How does a small helical protein hold on to a surface that is greasy in the middle and carries charges of both signs around its edge? That is the problem posed by this site on an ArsR family transcriptional regulator. Burying a nonpolar side chain pays, burying a charge costs, and a charge that suits one neighbour may repel the next.

Here is the target: MKIIKSVDIFKALADENRLRIISLLLTKELCVCEIEASLEMSQSNVSRHLTKLKTSGIVDSRKDSQWVYYKISENFRDNNMELINYLIATFRNESLLIDDIARLQKLDSREFICK

And here is our starting binder, 92 residues long: GKKLSKKQKKEKKKIKKELPKALKKVVKRAKKRIKELKEEAKEEIKEAGGDKEEEAKIRARALKRINFAEDSGGFAMFALIAKAESEIKALQ

This is the structural model for those sequences.
């Protein structure tokens, strides 16, 4: 792995809101509106962070009809398993991130559907 | 243990009732993903045409992806359990 690629990854991870997005995506693939609702963040703010995560190679997107979905990139995951294990382990200790996932669970319970 | 008010007892029961439903969804999603990964690997191995080195690479990659699906599910379940426990503790 080139050192320049590693720098881009660490730069993308060095932001509280991007770590919040990553924590949600570590549980499942999500559409942008699910991320907005779970983090209580504006669409423009979420989109800006998702762009940085995508450019760094950490997440991938796909379109399904009129909705855009994001997930942890399979290539990133396959090549950075130890880093992902570290993130999961440390995120378990962060009440902010646990609260974010709980809000996501409430959306699932209410059968939330992206519009 | 601590005595709970009638309202607190009702909220505790609701949390304990909803948690297994949420966990079941997480397990179902993880199992579906693992099944897909196994089937994908079977097709890739068939396409390898008996090439042992390529088969080993396919199996190693599939194992990595299956492990992630399990770890992802575990993280989601941990978060759900931790939140439910925190909510019950706050009632006391």
């Amino acid at each position: 792995m080139k050192i320049i690629k590693s720098v881009d990854i660490f730069k993308a991870l060095a932001d509280e809101n991007r770590l919040r997005i990553i924590s949600l995506l570590l549980t499942k693939e999500l559409c942008v509106c699910e991320i907005e609702a779970s983090l209580e963040m504006s669409q423009s703010n979420v989109s800006r962070h998702l762009t940085k995560l995508k450019t760094s190679g950490i997440v991938d997107s796909r379109k399904d009809s009129q909705w855009v979905y994001y997930k942890i990139s399979e290539n990133f995951r396959d090549n950075n398993m130890e880093l992902i294990n570290y993130l999961i382990a440390t995120f378990r200790n962060e009440s902010l991130l646990i609260d974010d996932i709980a809000r996501l669970q409430k959306l699932d319970s209410r059968e939330f559907i992206c519009k | 243990g601590k005595k709970l008010s009638k309202k607190q007892k009702k909220e505790k029961k609701k949390i304990k009732k909803e948690l297994p439903k949420a966990l079941k969804k997480v397990v179902k999603r993880a199992k579906k993903r693992i099944k897909e990964l196994k089937e994908e690997a079977k097709e890739e191995i068939k396409e390898a045409g008996g090439d042992k080195e390529e088969e080993a690479k396919i199996r190693a990659r599939a194992l990595k992806r299956i492990n992630f699906a399990e770890d992802s599910g575990g993280f989601a379940m941990f978060a759900l359990i931790a939140k439910a426990e925190s909510e019950i503790k706050a009632l006391q």

Every structure and outcome we discuss comes from a prediction model, and none has been measured.

The binder meets the site with two helices. The first lies by target K28, Q105 and D108, while the second runs from target R77 and D78, across L26, I88 and I101, to D99. A script picks the substitutions, and each mutant is compared with the best design so far, which we call the reference.

## Mutant 1: A76W

A76W, on the binder's second helix, scores above the starting design. Alanine touches only target T27. Tryptophan keeps that contact, extends to K28 and hydrogen-bonds to Q105, while binder R29 picks up a salt bridge with target D108. A broad ring with a polar NH seems well matched to this partly polar surface. This mutant becomes the reference.

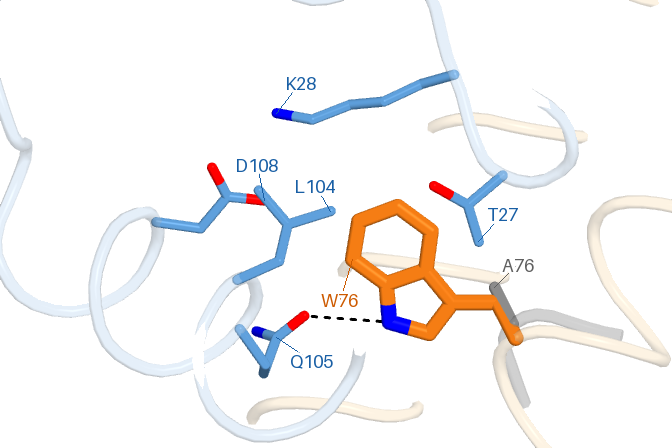
A76W near target T27, K28 and Q105, with the old side chain gray, the new one orange and target residues blue. Throughout, dashed lines are the polar contacts of just the one model drawn; the text goes by what most predictions agree on, which may be fewer bonds.

## Mutant 2: F75K

With F75K, the design scores far below the reference. The phenylalanine sits in a largely nonpolar pocket formed by target S23, L26, T27, I88, F91, R92 and I101. With lysine, the binder has no reliable placement. Losing the ring and putting a positive charge near R92 could both contribute.

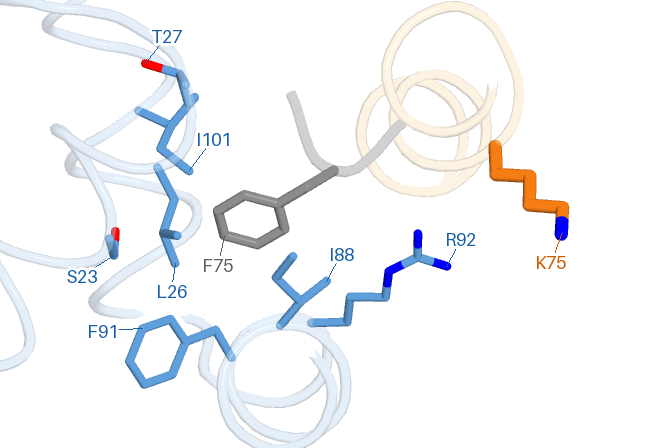
F75K overlaid on the reference pose, among target L26, I88, F91 and R92.

## Mutant 3: K83H

K83H is inferior by the score. Farther along the second helix, the lysine forms a salt bridge with target D99 and rests against A102. Histidine is shorter and mostly neutral, so it probably cannot keep that pairing. The binder adopts another pose, with H83 against target S6 and F10.

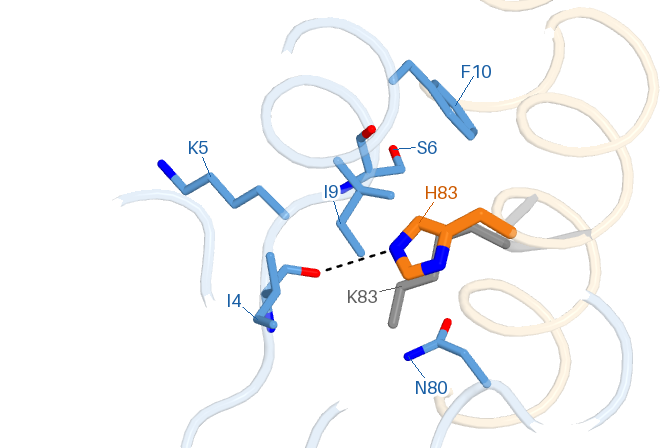
K83H near target S6 and F10, with the two binders superimposed.

## Mutant 4: R29L

On the first helix, R29L scores far below the reference. The arginine lies against target K28, despite their like charges, and pairs with D108. Leucine removes repulsion and attraction together, and no dependable pose emerges. Arginine's reach and charge may be worth more than its awkward neighbour costs.

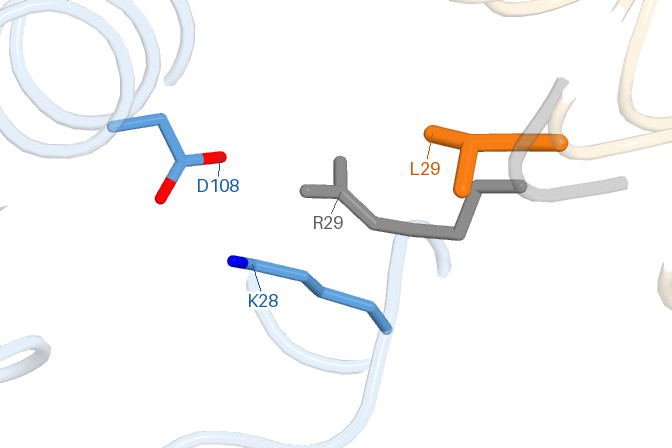
R29L overlaid on the reference pose, beside target K28 and D108.

## Mutant 5: F75I

By the score, F75I is greatly inferior. Isoleucine is nonpolar too, yet the model cannot settle on a complex. A short, branched side chain presumably fails to span the pocket from target L26 to F91 as the flat ring does. In this pose, being greasy appears not to be enough.

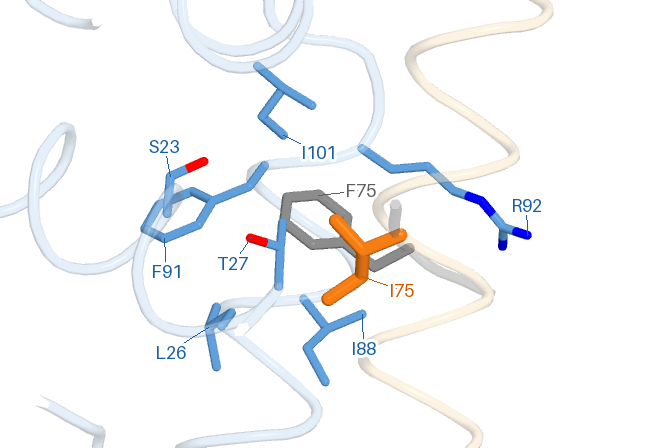
F75I among target L26, I88, F91 and I101.

## Mutant 6: K83R

K83R scores far below the reference. Arginine keeps the positive charge and could in principle pair with target D99, but the binder's position becomes uncertain. The contacts do not explain this. Taken with the histidine result, it suggests a preference for lysine's particular shape as well as its charge.

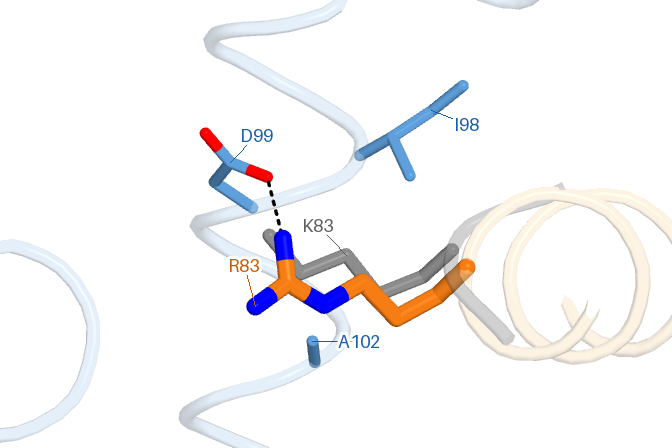
K83R beside target I98, D99 and A102.

## Mutant 7: L80A

L80A is much inferior by the score. The leucine, a helical turn from binder W76, leans on target Q105. Trimming it to a methyl group leaves no convincing pose. Even a polar residue such as glutamine offers methylene groups to pack against, and alanine is probably too short to reach them.

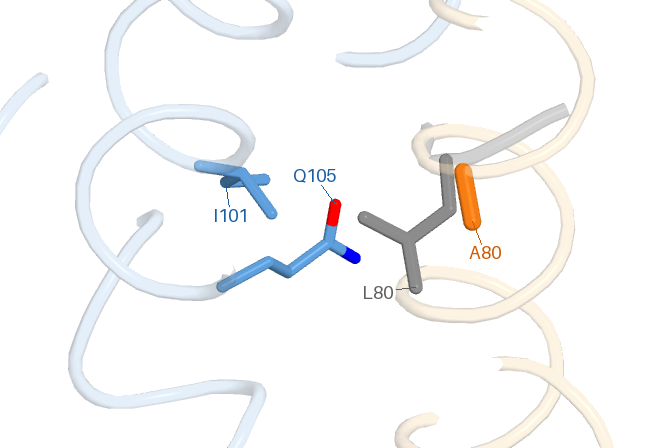
L80A near target I101 and Q105.

## Mutant 8: F75E+L80M

F75E+L80M scores about level with the reference, but in a different pose. Binder E75 is out of the pocket and only grazes target Y86, while M80 trades target Q105 for L13 and L83. The tie therefore gives no evidence that the pocket accepts glutamate, and we cannot separate the two substitutions. The reference stays.

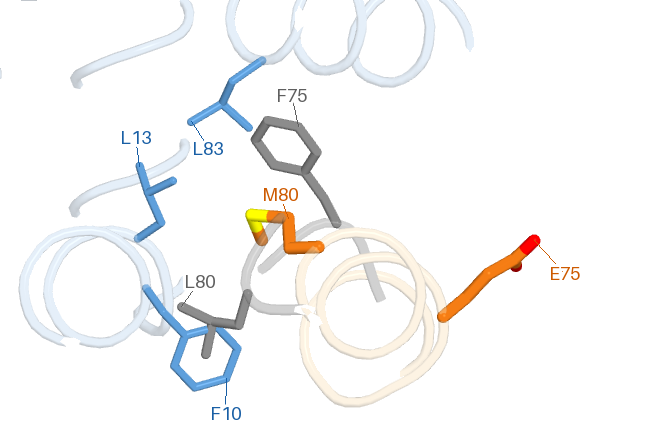
F75E+L80M near target F10, L13 and L83, with the two binders superimposed.

## Mutant 9: V26H+R61K

The pair V26H+R61K scores well below the reference, by a large margin. Binder V26, on the first helix, only brushes target Q105, and R61, on the second, only brushes D78. Yet the mutant has no trustworthy pose. Such faint contacts do not account for the drop, and either substitution could be responsible.

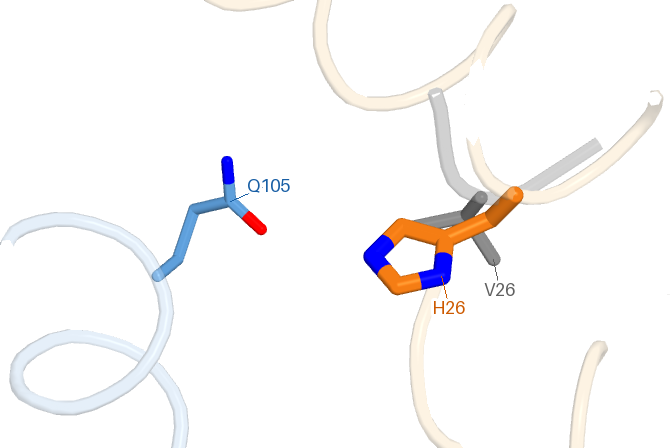
V26H beside target Q105.

## Mutant 10: R29D

R29D is far inferior by the score. An acid might seem a natural partner for target K28, but it would also face D108, and no clear placement results. Like leucine, aspartate gives up arginine's length and positive charge, which may be the common cause.

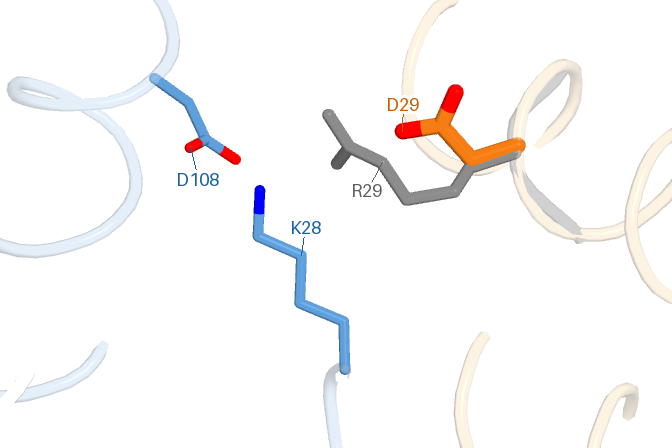
R29D near target K28 and D108.

## Mutant 11: F75Y

F75Y is superior by the score and takes over as the reference. Tyrosine keeps the ring against target L26, I88, F91, R92 and I101, drops the contact with T27, and adds a hydrogen bond to S23. Unlike lysine, isoleucine or glutamate, it preserves the aromatic shape, and its hydroxyl plausibly satisfies a polar spot in the pocket wall.

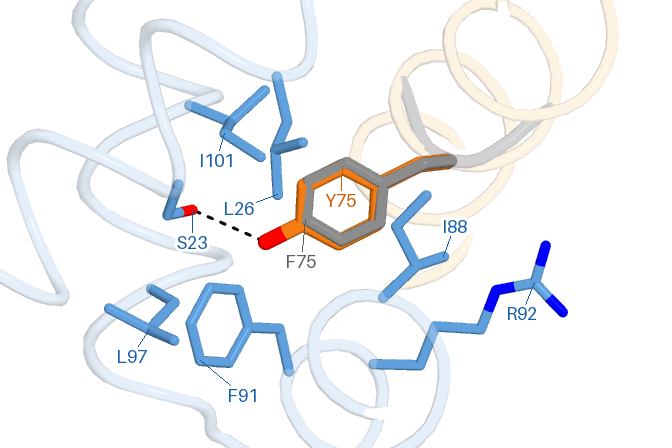
F75Y among target S23, L26, I88, F91 and I101.

## Mutant 12: R65D+D71L

Together, R65D+D71L score above the reference, and we carry both forward. Reversing the charge at binder position 65 exchanges a salt bridge with target D78 for one with R77, though E74 is now a like-charged neighbour. At 71, an aspartate that hardly meets target N85 and I88 becomes a leucine nestled against I88, a more natural match.

The surroundings adjust too. Binder F68 reaches target I72, and binder S72 and Y75 pack against T27. Binder R33 loses its bridge to target E74 and its repulsive approach to R77, and binder K64 loses its hydrogen bond to the D78 backbone. Neither substitution can claim the gain alone.

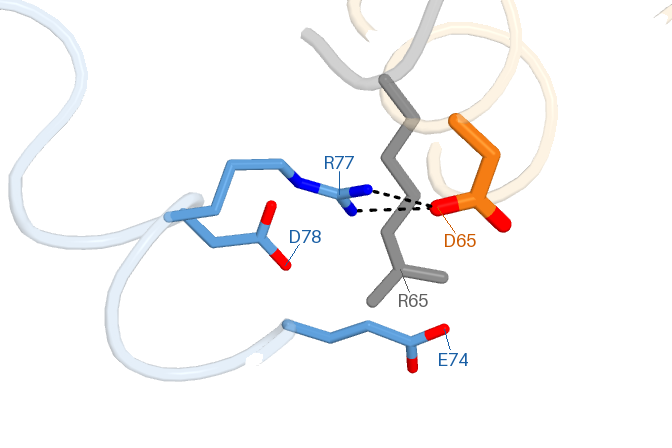
R65D near target E74, R77 and D78.

## Mutant 13: F68H

F68H scores below the reference. The phenylalanine occupies a second, mostly nonpolar patch, made of target L26, I72, R77 and I84. Histidine retains only R77. Its smaller, more polar ring is apparently a poorer partner for the aliphatic side chains.

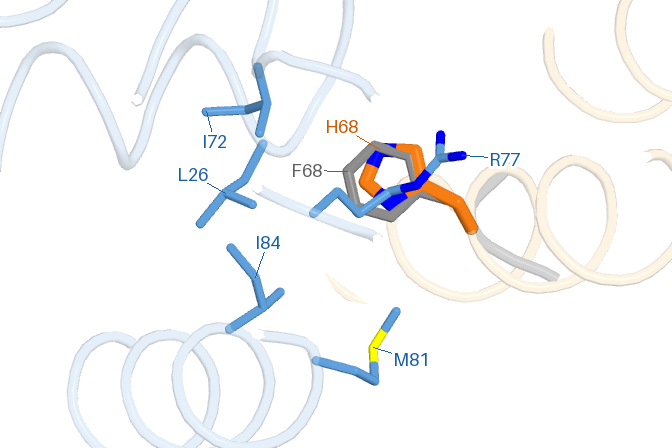
F68H among target L26, I72, R77 and I84.

## Mutant 14: D65N+F68L

D65N+F68L is greatly inferior by the score. Neutral asparagine gives up the salt bridge and scarcely reaches target R77. Leucine, like histidine before it, touches R77 but loses L26, I72 and I84. Binder K64 gains contact with target D78, evidently too little compensation. Both losses may matter, in unknown proportions.

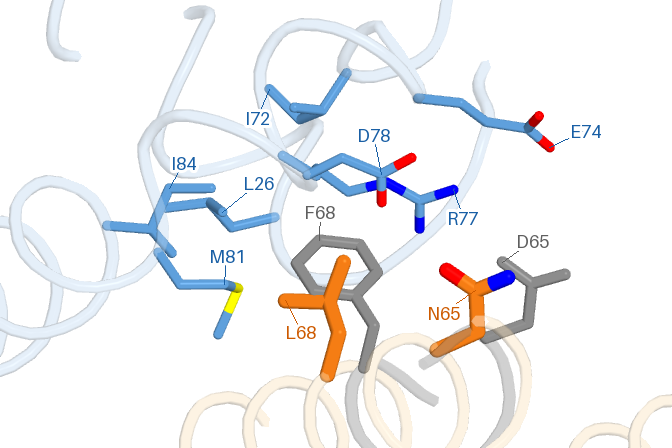
D65N+F68L near target L26, I72, R77 and I84.

## Mutant 15: F78Y+K83L

With F78Y+K83L, the design scores far below the reference and has no well-defined pose. Binder F78 lies against target R92 and I98, and tyrosine adds a hydroxyl there. Leucine at 83 cannot form the salt bridge to target D99. That fits the earlier results for replacing this lysine, but the tyrosine's share is unknown.

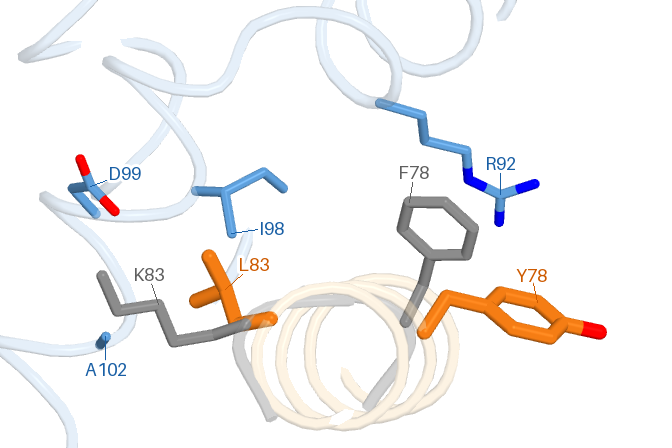
F78Y+K83L overlaid on the reference pose, near target R92, I98 and D99.

## Mutant 16: R29Y+L71Y

By the score, R29Y+L71Y is far inferior. Tyrosine at 29 removes the charge that pairs with target D108, while tyrosine at 71 puts a larger ring where leucine meets target I88. The model finds no firm arrangement. Losing the arginine could suffice, as it does earlier, so we learn little about position 71.

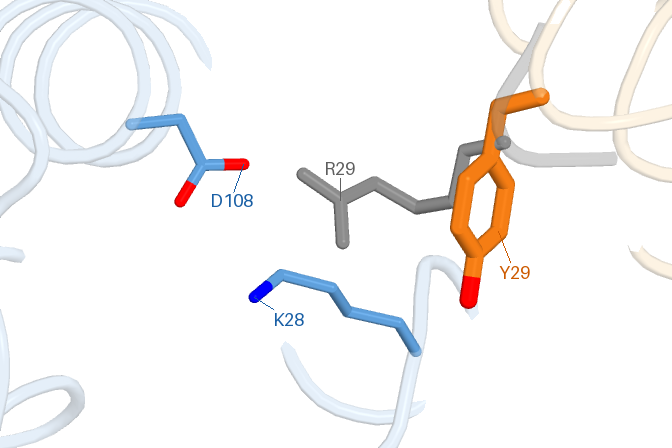
R29Y overlaid on the reference pose, beside target K28 and D108.

## Mutant 17: K64L

K64L scores far below the reference, and its pose is unresolved. By now this lysine makes only glancing contact with target R77 and D78, so the contacts offer little explanation. Perhaps this charged edge favors a polar neighbour over a greasy one.

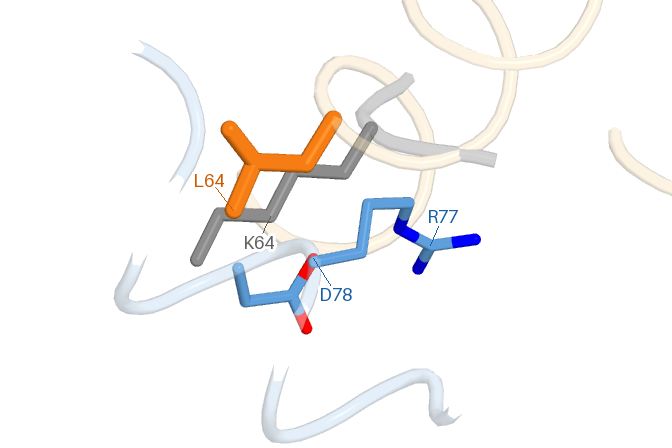
K64L near target R77 and D78.

## Mutant 18: F68W+F78E

F68W+F78E scores above the reference and replaces it. Tryptophan keeps target L26, I72, R77 and I84 and adds M81, consistent with a patch that prefers a large ring to histidine or leucine. Glutamate at 78 gives up target I98 but stays against R92, now forming a salt bridge, while binder Y75 loses its contact with R92. Both substitutions make chemical sense, and we cannot divide the credit.

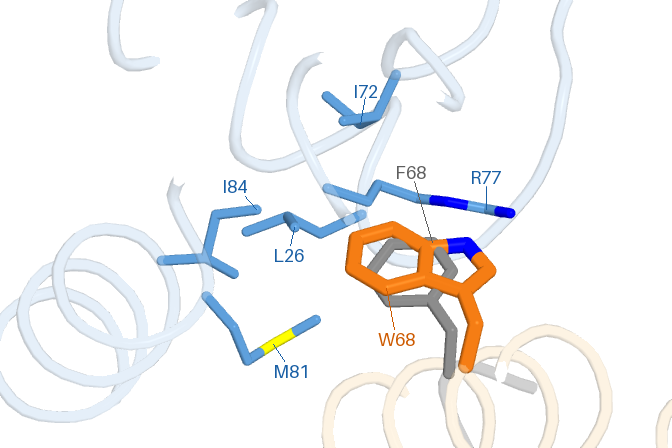
F68W among target L26, I72, R77, M81 and I84.

## Mutant 19: E54K+A62L

E54K+A62L scores about the same as the reference. Both positions are on the binder's second helix, and neither has a lasting contact with the target before or after. That probably explains why a charge reversal and added bulk pass unnoticed. We keep the reference.

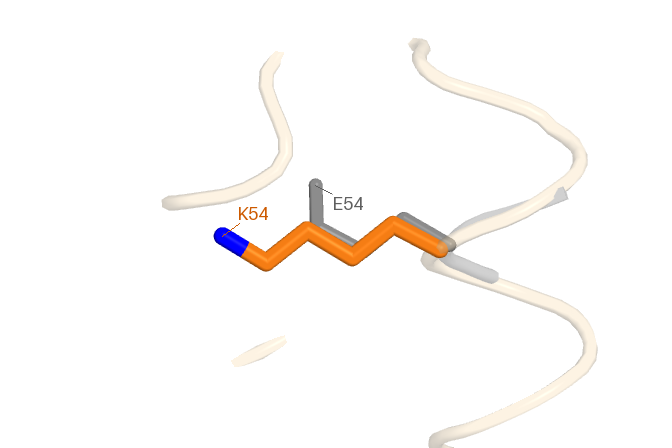
E54K, with no target residue near enough to be drawn.

## What the predictions favor

The best design overall is mutant 18, carrying R65D+F68W+D71L+F75Y+A76W+F78E. It scores far above the start, and its modelled interface is confident.

Its sequence is: GKKLSKKQKKEKKKIKKELPKALKKVVKRAKKRIKELKEEAKEEIKEAGGDKEEEAKIRARALKDINWAELSGGYWMEALIAKAESEIKALQ

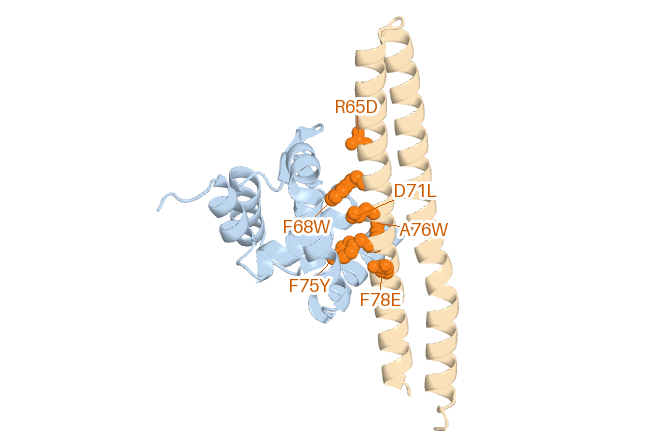
The whole final complex, with the target pale blue, the binder pale orange and side chains that differ from the start as orange spheres.

The predictions favor a row of large rings on the binder's second helix. Position 75 wants an aromatic for the pocket around target L26, I88 and F91, preferably tyrosine to bond with S23. Position 76 suits tryptophan, spanning target T27, K28 and Q105. Position 68 wants a broad nonpolar ring over target I72, M81 and I84. Leucines at 71 and 80 fill in against target I88 and Q105.

Around this core, they favor charges matched to individual partners: binder D65 with target R77, E78 with R92, and K83 with D99. Binder R61 also pairs with target E74 and D78 in the final model. Remember that D65, W68, L71 and E78 each arrive with another substitution, so their individual worth is inferred.

For predicted binding in this pose, avoid charged or aliphatic side chains at 75, smaller ones at 68 and 80, and even a conservative replacement of K83. Keep K64 and R29 as well. The lysine has little direct contact, and the arginine's bridge to target D108 is absent from the final model, yet every mutant that replaces either scores far below its reference.